Interviewer: The target is the small subunit of ethanolamine ammonia-lyase from Hyphomicrobiales: MSDPYADPWVFLREKTPARIALGRCGDGLPTARLLEFQRDHARARDAVHAALDSEKLCSELDPLKPIIVQSQARDRALYLQRPDLGRRLDEASREKLREGFYDISLVLADGLSALAVQSQAARLGALIEKRLPLRFAPPVIALQARVALGDEIASALGARLVIVLIGERPGLSAADSLGAYITFAPVPGKTTDAQRNCISNIRPGGLSLEEAARRIGAIASYALHLQGTGTMLKEDAALNALAPPEAMKER

The starting design is a 68-residue minibinder: HEEEFFRRFEEILEALRRSRSAFDVDEVADEFIRFVKEAERRGLSEEAIERMIERFKRVSDRVHRALL

Computed backbone of the complex, before any changes:
């Protein structure tokens, strides 16, 4: 059954590859759409190479006393070339993490946009914590980090659930977007992306911080209730199910 | 002609899907920009160019998630 609002390009691929709509255009001047994409991509590419100011981010998280960790990717160039190294803690950082009894570990990770994390992640973290009256581990600022680094962090801290706030660049053209990745009971080296829930496009002009925090809070609460994340947890079900997490009981 | 143009665009999208690093992705994006500039010179409409850009962005989102 076809969707009457389906993309015409899908139609062309399925019927004949020869039918591309052609029109007259100006003599060699780029269209506004191409110039916009070029500009936006250049900004997003620059954001990938920017360094996170971890000391400033720490001050924005005061008095929570965040812990700064880094992956095995020793610099930005290696991070971009070797995703596997960005998924594993360096040894010194592993030693900074003290096991406790926590419900949630919140991780602020540079990812593919230090700009997004620098400008938005502390406030988003505060909004999330306000909505979840649970035991939070000290927040972790993760450098040269990919999503799966959060699995090692949560395991080392003894947290039931990890929320990774990470810089992303949707469409290769947004320089200031956060994603949030939520994983129940992660197992380092074994947890896959199918076992996570994600909220994406958190940015000015995208999903607001307040709405993101609402959705993240609902998913986290429901994940603790279900004791799971990923394909077993539908976001709409989480938004309709507002049961308090058991960890809210007298602490 | 038209068939060849469509085939080249699909090859660019396939190259994007095969990317294994941010460097690969950015290299394909540079190729895509050059391709669109050529398409403009050969008379592709502004509407068709916009559709190609939006398609490229959507495919890039899938690749982007794999690289996080």
């Amino acid at each position: 059954m076809s969707d009457p609002y389906a993309d015409p390009w899908v139609f062309l691929r399925e019927k004949t590859p020869a039918r591309i709509a052609l029109g007259r255009c100006g003599d060699g001047l780029p269209t506004a759409r191409l110039l916009e994409f070029q500009r936006d991509h250049a900004r997003a590419r620059d954001a990938v190479h920017a360094a996170l100011d971890s000391e400033k981010l720490c001050s924005e998280l005061d008095p929570l006393k965040p812990i700064i960790v880094q992956s095995q990717a020793r610099d930005r160039a290696l991070y971009l070339q070797r995703p596997d190294l960005g998924r594993r803690l360096d040894e010194a950082s592993r030693e900074k993490l003290r096991e406790g009894f926590y419900d949630i570990s919140l991780v602020l990770a540079d990812g593919l946009s230090a700009l997004a994390v620098q400008s938005q992640a502390a406030r988003l973290g505060a909004l999330i914590e306000k909505r979840l009256p649970l035991r939070f581990a000290p927040p972790v600022i993760a450098l040269q980090a990919r999503v799966a680094l959060g699995d090692e962090i949560a395991s080392a801290l003894g947290a039931r659930l990890v929320i990774v706030l990470i810089g992303e660049r949707p469409g290769l053209s947004a320089a200031d977007s956060l994603g949030a990745y939520i994983t129940f009971a992660p197992v380092p080296g074994k947890t896959t992306d199918a076992q996570r829930n994600c909220i994406s496009n958190i940015r000015p002009g995208g999903l607001s911080l307040e709405e993101a925090a609402r959705r993240i809070g609902a998913i986290a609460s429901y994940a603790l209730h279900l004791q799971g994340t990923g394909t077993m947890l539908k976001e709409d079900a989480a938004l309709n199910a507002l049961a308090p997490p058991e960890a809210m009981k007298e602490r | 002609h038209e068939e060849e143009f469509f085939r080249r665009f699909e090859e660019i999208l396939e190259a994007l899907r095969r990317s294994r690093s941010a460097f690969d992705v950015d290299e394909v994006a540079d190729e895509f920009i050059r391709f669109v500039k050529e398409a403009e010179r050969r008379g592709l409409s502004e509407e068709a160019i916009e559709r190609m850009i939006e398609r490229f962005k959507r495919v890039s989102d899938r690749v982007h998630r794999a690289l996080l």

Where does it sit?

Designer: Its second and third helices lie against a target helix bearing Arg33, Leu34, Phe37, His41 and Arg45. The binder's tail reaches a pocket lined by the target's Leu112, Ile166 and Tyr181. Every structure and binding effect discussed here is computed rather than measured.

Interviewer: The first step changes aspartate 61 to valine and leucine 68 to tryptophan. What happens?

Designer: Predicted affinity is far lower. In the third helix, Val61 loses the aspartate's hydrogen bond to the backbone of target Gly171. At the tail, Trp68 makes new contacts, including a hydrogen bond to target Tyr181, but the binder shifts and loses its backbone bond to target Val147. The ring may be too bulky, though either mutation could be responsible.

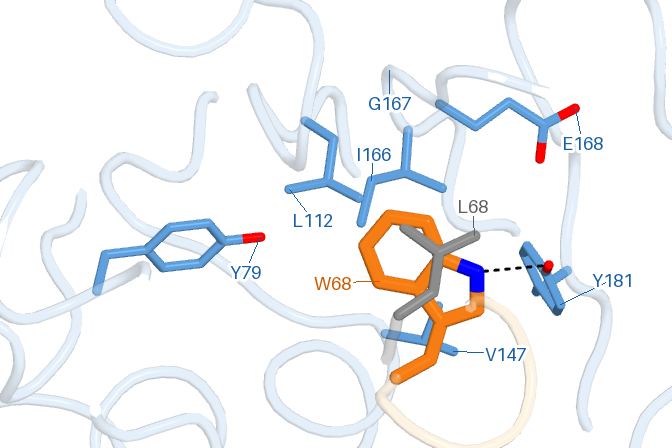
Leucine 68 to tryptophan, with the old side chain gray, the new one orange, and target residues including Leu112, Val147 and Tyr181 blue. In every panel, a dashed line is a polar contact in that particular model; some don't hold up in repeat predictions, and the text doesn't count them.

Interviewer: What about leucine 67 to valine with leucine 68 to isoleucine?

Designer: This pair lowers predicted affinity. Val67 keeps a backbone hydrogen bond to target Arg146, but Ile68 loses the target's Ile166 and Tyr181, along with the Val147 bond. Branching close to the backbone may suit this pocket less well.

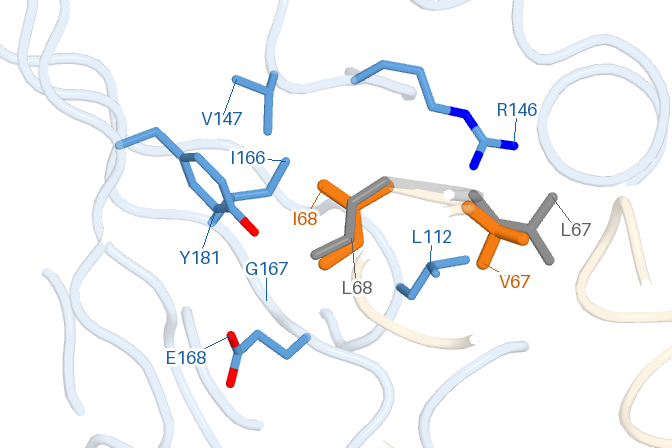
Leucine 67 to valine and leucine 68 to isoleucine, beside target Leu112, Arg146 and Val147.

Interviewer: And aspartate 26 to glutamine with alanine 48 to leucine?

Designer: Predicted affinity is lower than for the start. In the second helix, Gln26 still rests against target Arg45 but gives up a salt bridge to target Arg169, apparently without adequate compensation. Leu48 adds a contact with target Leu12, and its own effect is unclear.

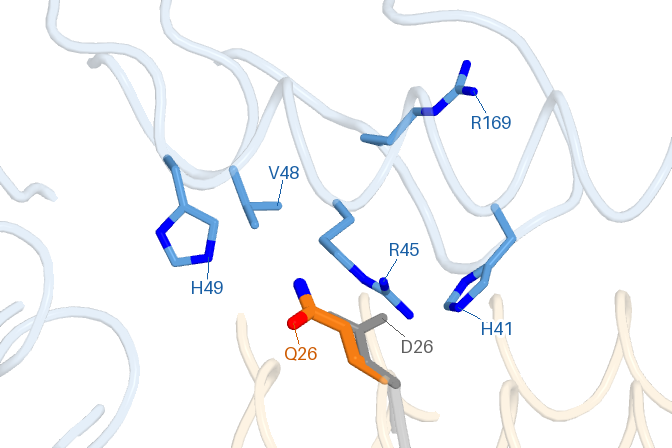
Aspartate 26 to glutamine, near target Arg45 and Arg169.

Interviewer: How do glutamate 10 to glutamine and aspartate 26 to glutamate fare?

Designer: They also give lower predicted affinity. Gln10 only grazes target Trp9. Glu26 keeps the negative charge, yet trades the bridge to target Arg169 for a hydrogen bond to target His49, suggesting that the bridge depends on side-chain length too.

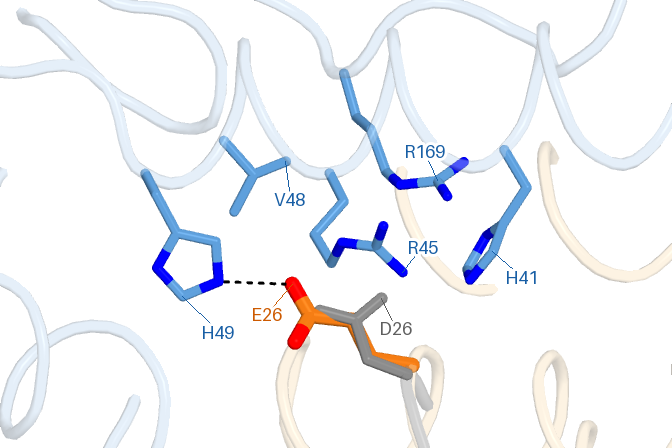
Aspartate 26 to glutamate, with target Arg45, His49 and Arg169.

Interviewer: What comes of glutamate 2 to tyrosine and arginine 41 to tyrosine?

Designer: Predicted affinity is about the same, so neither is kept. Neither original residue has a stable target contact. Tyr2 merely brushes target Leu12 and Thr16, and Tyr41 skims the target from Arg24 to Gly28, probably burying too little surface to matter.

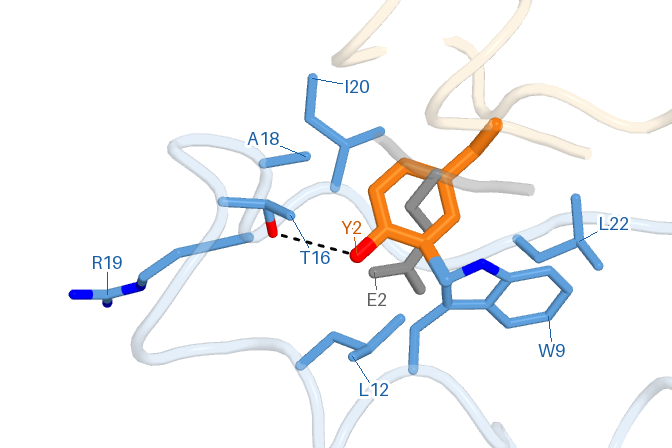
Glutamate 2 to tyrosine, near target Trp9, Leu12 and Thr16.

Interviewer: Next is lysine 37 to glutamine with arginine 51 to lysine.

Designer: That leaves predicted affinity essentially unchanged. The binder's Gln37 lies against target Leu34 as the lysine does, so that contact seems not to need a charge. In the third helix, Lys51 picks up target Phe11 without evident benefit.

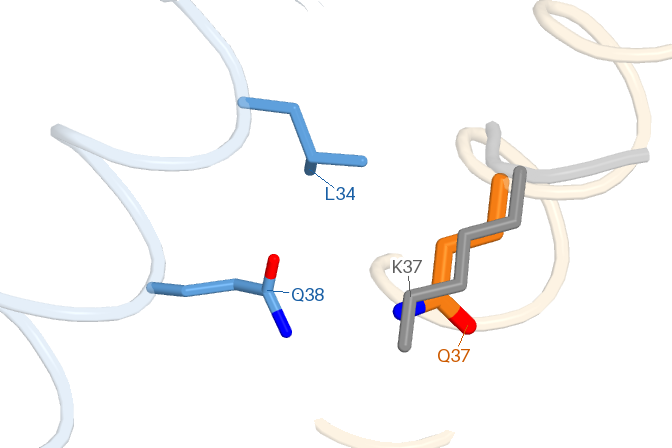
Lysine 37 to glutamine, beside target Leu34 and Gln38.

Interviewer: And phenylalanine 5 to tyrosine with lysine 57 to threonine?

Designer: Predicted affinity holds roughly level. Neither ring at position 5 engages the target. In the third helix, Thr57 exchanges the lysine's contacts with target Phe37 and Gly171 for one with target Leu172. The binder shifts, and gains and losses elsewhere may cancel.

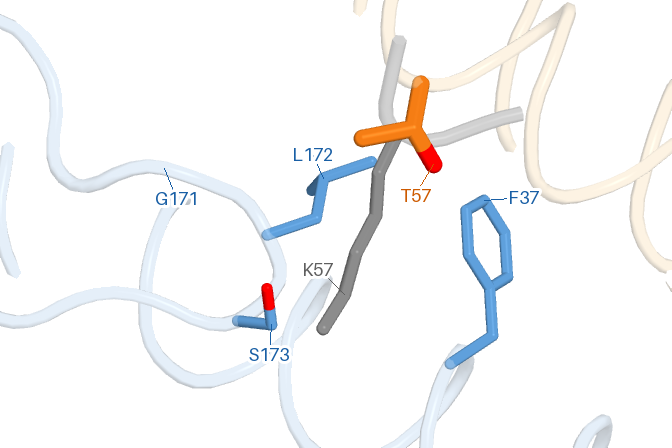
Lysine 57 to threonine, with target Phe37, Gly171 and Leu172.

Interviewer: What does phenylalanine 32 to methionine do, alongside isoleucine 49 to leucine?

Designer: The result is lower predicted affinity. Phe32, in the second helix, meets target Phe37, whereas Met32 has no lasting contact. Leu49 also loses a faint touch on target Thr31. Losing the contact between the aromatic rings is a plausible cause, though the step doesn't isolate it.

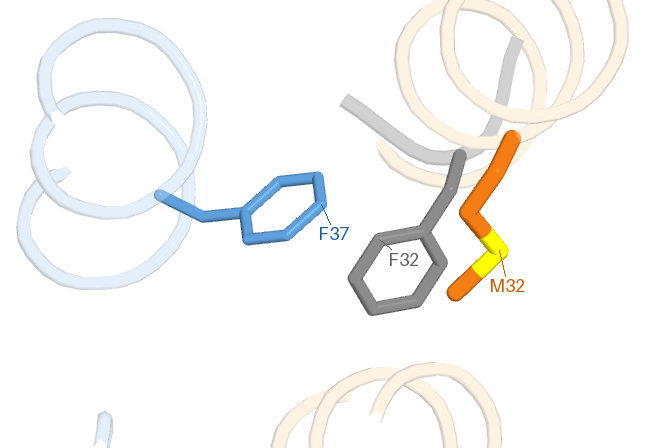
Phenylalanine 32 to methionine, beside target Phe37.

Interviewer: How about phenylalanine 6 to glutamate and arginine 20 to glutamate?

Designer: Predicted affinity hardly moves. Position 6, in the first helix, loses its contact with target Trp9, which therefore looks dispensable. Loop position 20 only grazes target Pro83 with either charge.

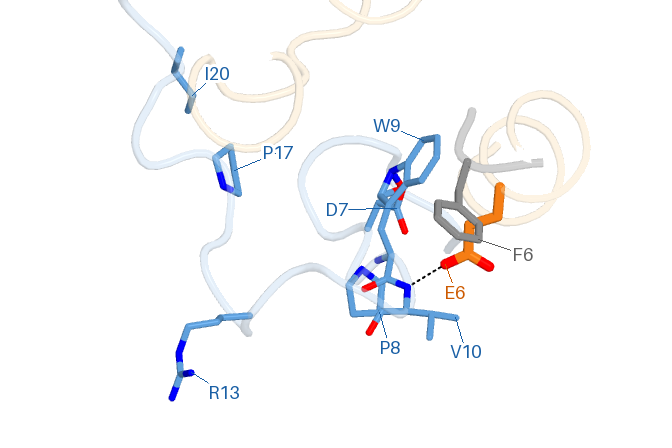
Phenylalanine 6 to glutamate, near target Trp9 and Arg13.

Interviewer: Then glutamate 3 to alanine with isoleucine 53 to threonine?

Designer: Here predicted affinity is far lower. Position 3 has no stable contact either way, which points toward the third helix. There Ile53 lies against target Arg33 and Phe37, while Thr53 retains only Phe37. A smaller, polar side chain probably covers that patch poorly.

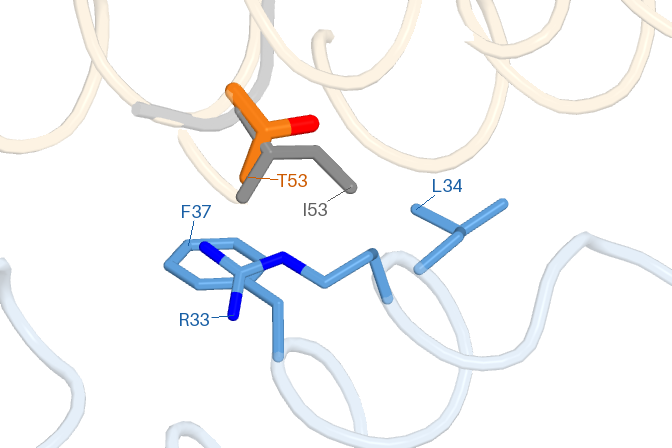
Isoleucine 53 to threonine, with target Arg33, Leu34 and Phe37.

Interviewer: What follows from phenylalanine 5 to aspartate and glutamate 50 to aspartate?

Designer: There is no appreciable change in predicted affinity. Position 5 remains off the interface, and Asp50, although shorter, preserves the salt bridge to target Arg33.

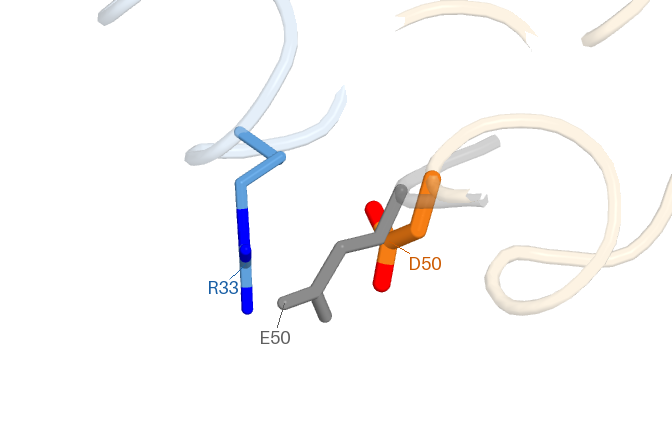
Glutamate 50 to aspartate, beside target Arg33.

Interviewer: And phenylalanine 23 to glutamate with isoleucine 53 to glutamine?

Designer: Predicted affinity is much lower, and the start remains the best design so far. Phe23 ordinarily touches target Leu80 and Gln81, and Ile53 touches target Arg33 and Phe37. Making both polar may undermine that packing, but the modelled placement is too uncertain to reveal the new contacts.

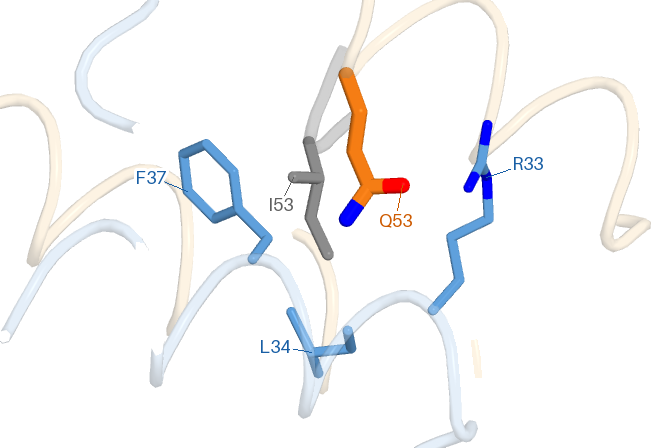
Isoleucine 53 to glutamine, with target Arg33, Leu34 and Phe37.

Interviewer: What about glutamate 54 to aspartate with lysine 57 to glutamate?

Designer: Predicted affinity is higher, and both mutations carry forward. Position 54 goes from no stable contact to a salt bridge with target Arg33. Glu57 bridges to the same arginine while staying against target Phe37. The binder shifts and its Glu50 loses its own bridge. Placing an acid instead of a lysine near the arginine plausibly helps, though the credit belongs to the pair.

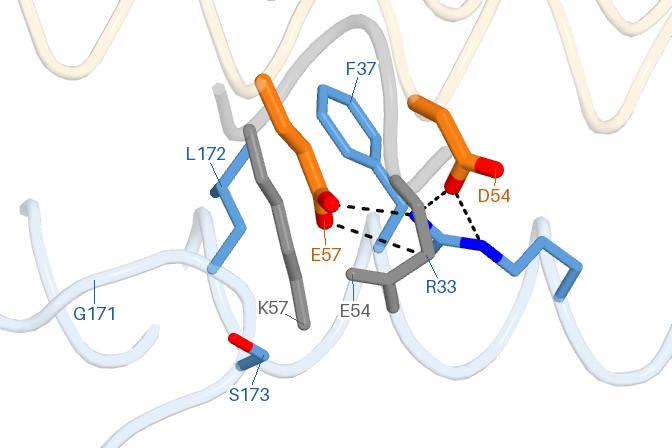
Glutamate 54 to aspartate and lysine 57 to glutamate, with target Arg33, Phe37 and Leu172.

Interviewer: On that design, what do glutamate 50 to aspartate and isoleucine 53 to valine do?

Designer: They lower predicted affinity. Asp50 still touches target Arg33, but Val53 loses target Leu34, which Ile53 reaches in this design. Since Asp50 is tolerated in an earlier pairing, the smaller side chain at 53 is the likelier cause.

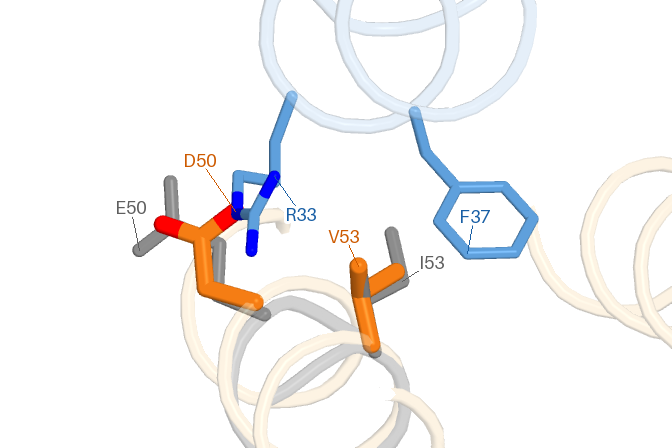
Glutamate 50 to aspartate and isoleucine 53 to valine near target Arg33 and Phe37, with the old binder overlaid on the new pose.

Interviewer: Next come serine 21 to asparagine and glutamate 40 to leucine.

Designer: With higher predicted affinity, this becomes the best design so far. In the loop, Ser21 simply touches target Gln81, while Asn21 adds a hydrogen bond to its backbone and reaches target Pro83. The binder's Ala22 and Phe23 also settle against target Leu80. Leu40 gives up the glutamate's hydrogen bonds to target Thr31 and rests against it instead. A better seated loop, the nonpolar contact or both could explain the gain.

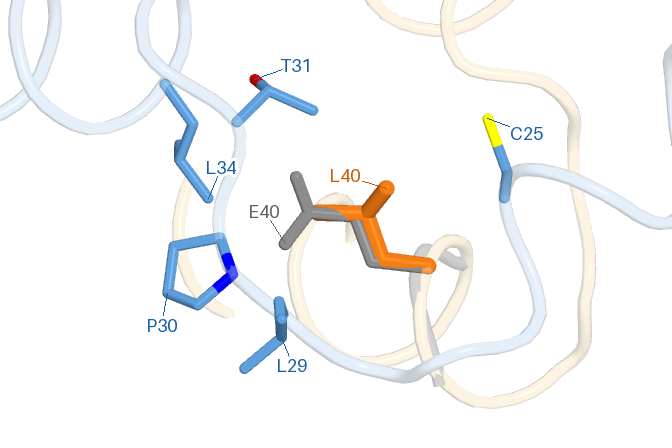
Glutamate 40 to leucine near target Pro30, Thr31 and Leu34, with the old binder overlaid on the new pose.

Interviewer: And aspartate 26 to asparagine with leucine 40 to glutamine?

Designer: Predicted affinity comes out lower. Asn26 stays against target His41 and Arg45 but loses the bridge to target Arg169 and gains nothing in return. Gln40 only skims target Pro30, Thr31 and Leu34. Either change could contribute.

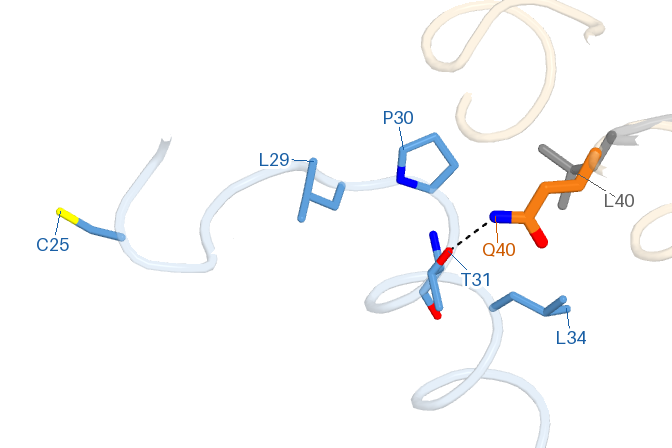
Leucine 40 to glutamine, beside target Pro30, Thr31 and Leu34.

Interviewer: How do phenylalanine 32 to tryptophan and leucine 68 to glutamine fare?

Designer: Predicted affinity is lower than for the best design so far. Trp32 still meets target Phe37, but the binder shifts, and its Ile53 and Glu57 lose that ring. Gln68 keeps the backbone bond to target Val147 yet loses the leucine's packing. Crowding at 32 and polarity at 68 are both possible reasons.

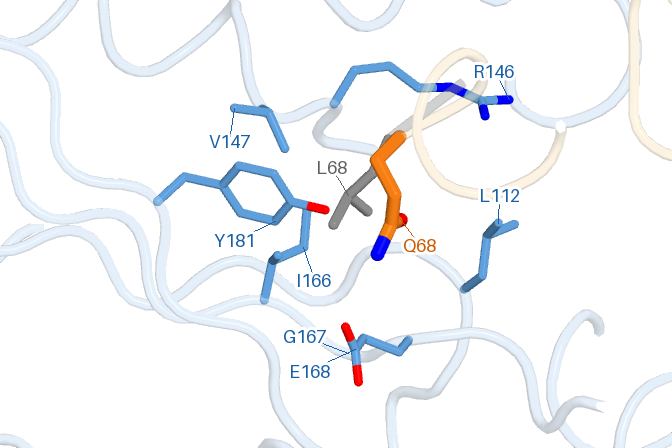
Leucine 68 to glutamine, with target Leu112, Val147, Ile166 and Tyr181.

Interviewer: What about phenylalanine 23 to valine with aspartate 26 to phenylalanine?

Designer: The pair gives higher predicted affinity and is kept. Val23 maintains the contacts with target Leu80 and Gln81. Phe26 sacrifices the bridge to target Arg169, but extends its packing from the target's His41 and Arg45 to Ala44 and Val48. That nonpolar surface may repay the lost bridge in a way glutamine, glutamate and asparagine do not, although Val23 may also contribute.

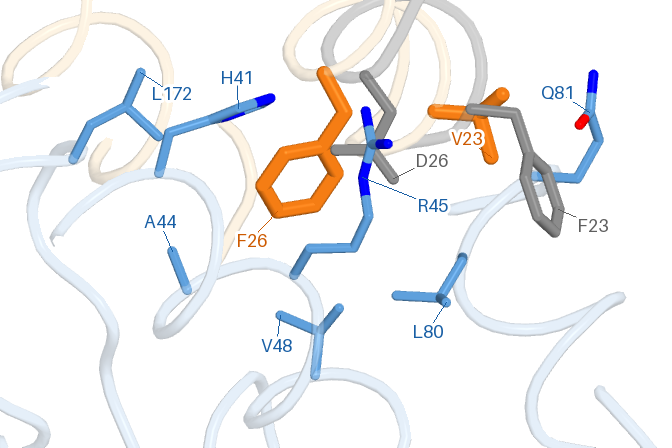
Phenylalanine 23 to valine and aspartate 26 to phenylalanine, with target His41, Ala44, Arg45, Val48, Leu80 and Gln81.

Interviewer: Which design is best overall?

Designer: The one from that step: HEEEFFRRFEEILEALRRSRNAVDVFEVADEFIRFVKEALRRGLSEEAIERMIDRFERVSDRVHRALL

It carries Asn21, Val23, Phe26, Leu40, Asp54 and Glu57. Its predicted affinity is far higher than the start's, and its interface is modelled with confidence.

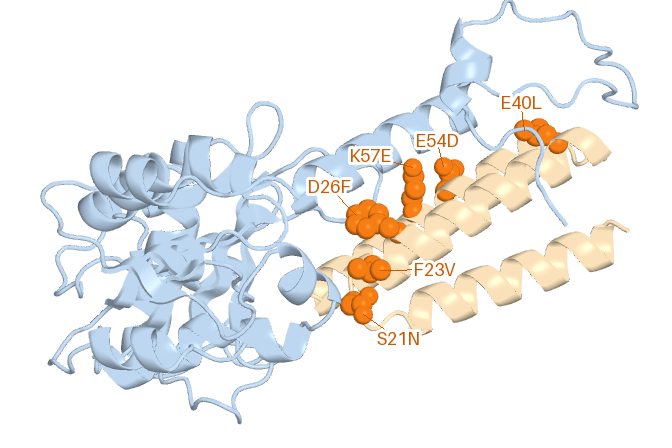
The whole final complex, with the target pale blue, the binder pale orange, and side chains that differ from the start as orange spheres.

Interviewer: So what does this target want from a binder?

Designer: The predictions favor nonpolar cover around the target's Leu34 and Phe37, supplied by the binder's Phe32, Ile33, Val36 and Ile53. Beside that patch, they favor acids at binder positions 54 and 57 facing target Arg33, even though Glu57 ends up near the like charge of target Asp40.

Further along, they favor phenylalanine at binder position 26 over target Ala44 and Val48, with the binder's Asp30 engaging target His41 and Arg45. The binder's Asn21, Ala22 and Val23 meet target Leu80 and Gln81 through hydrogen bonds and packing. At the tail, Leu68 both fits the pocket and bonds to the backbone of target Val147. Leucine is retained at 40, though it has no firm contact in the final model.

Because the mutations come in pairs, each preference is an inference. The first helix looks tolerant of change. Elsewhere, the predictions argue against smaller or polar residues at 53, methionine or tryptophan at 32, tryptophan, isoleucine or glutamine at 68, and polar replacements at 26 that lose the salt bridge without adding nonpolar contact.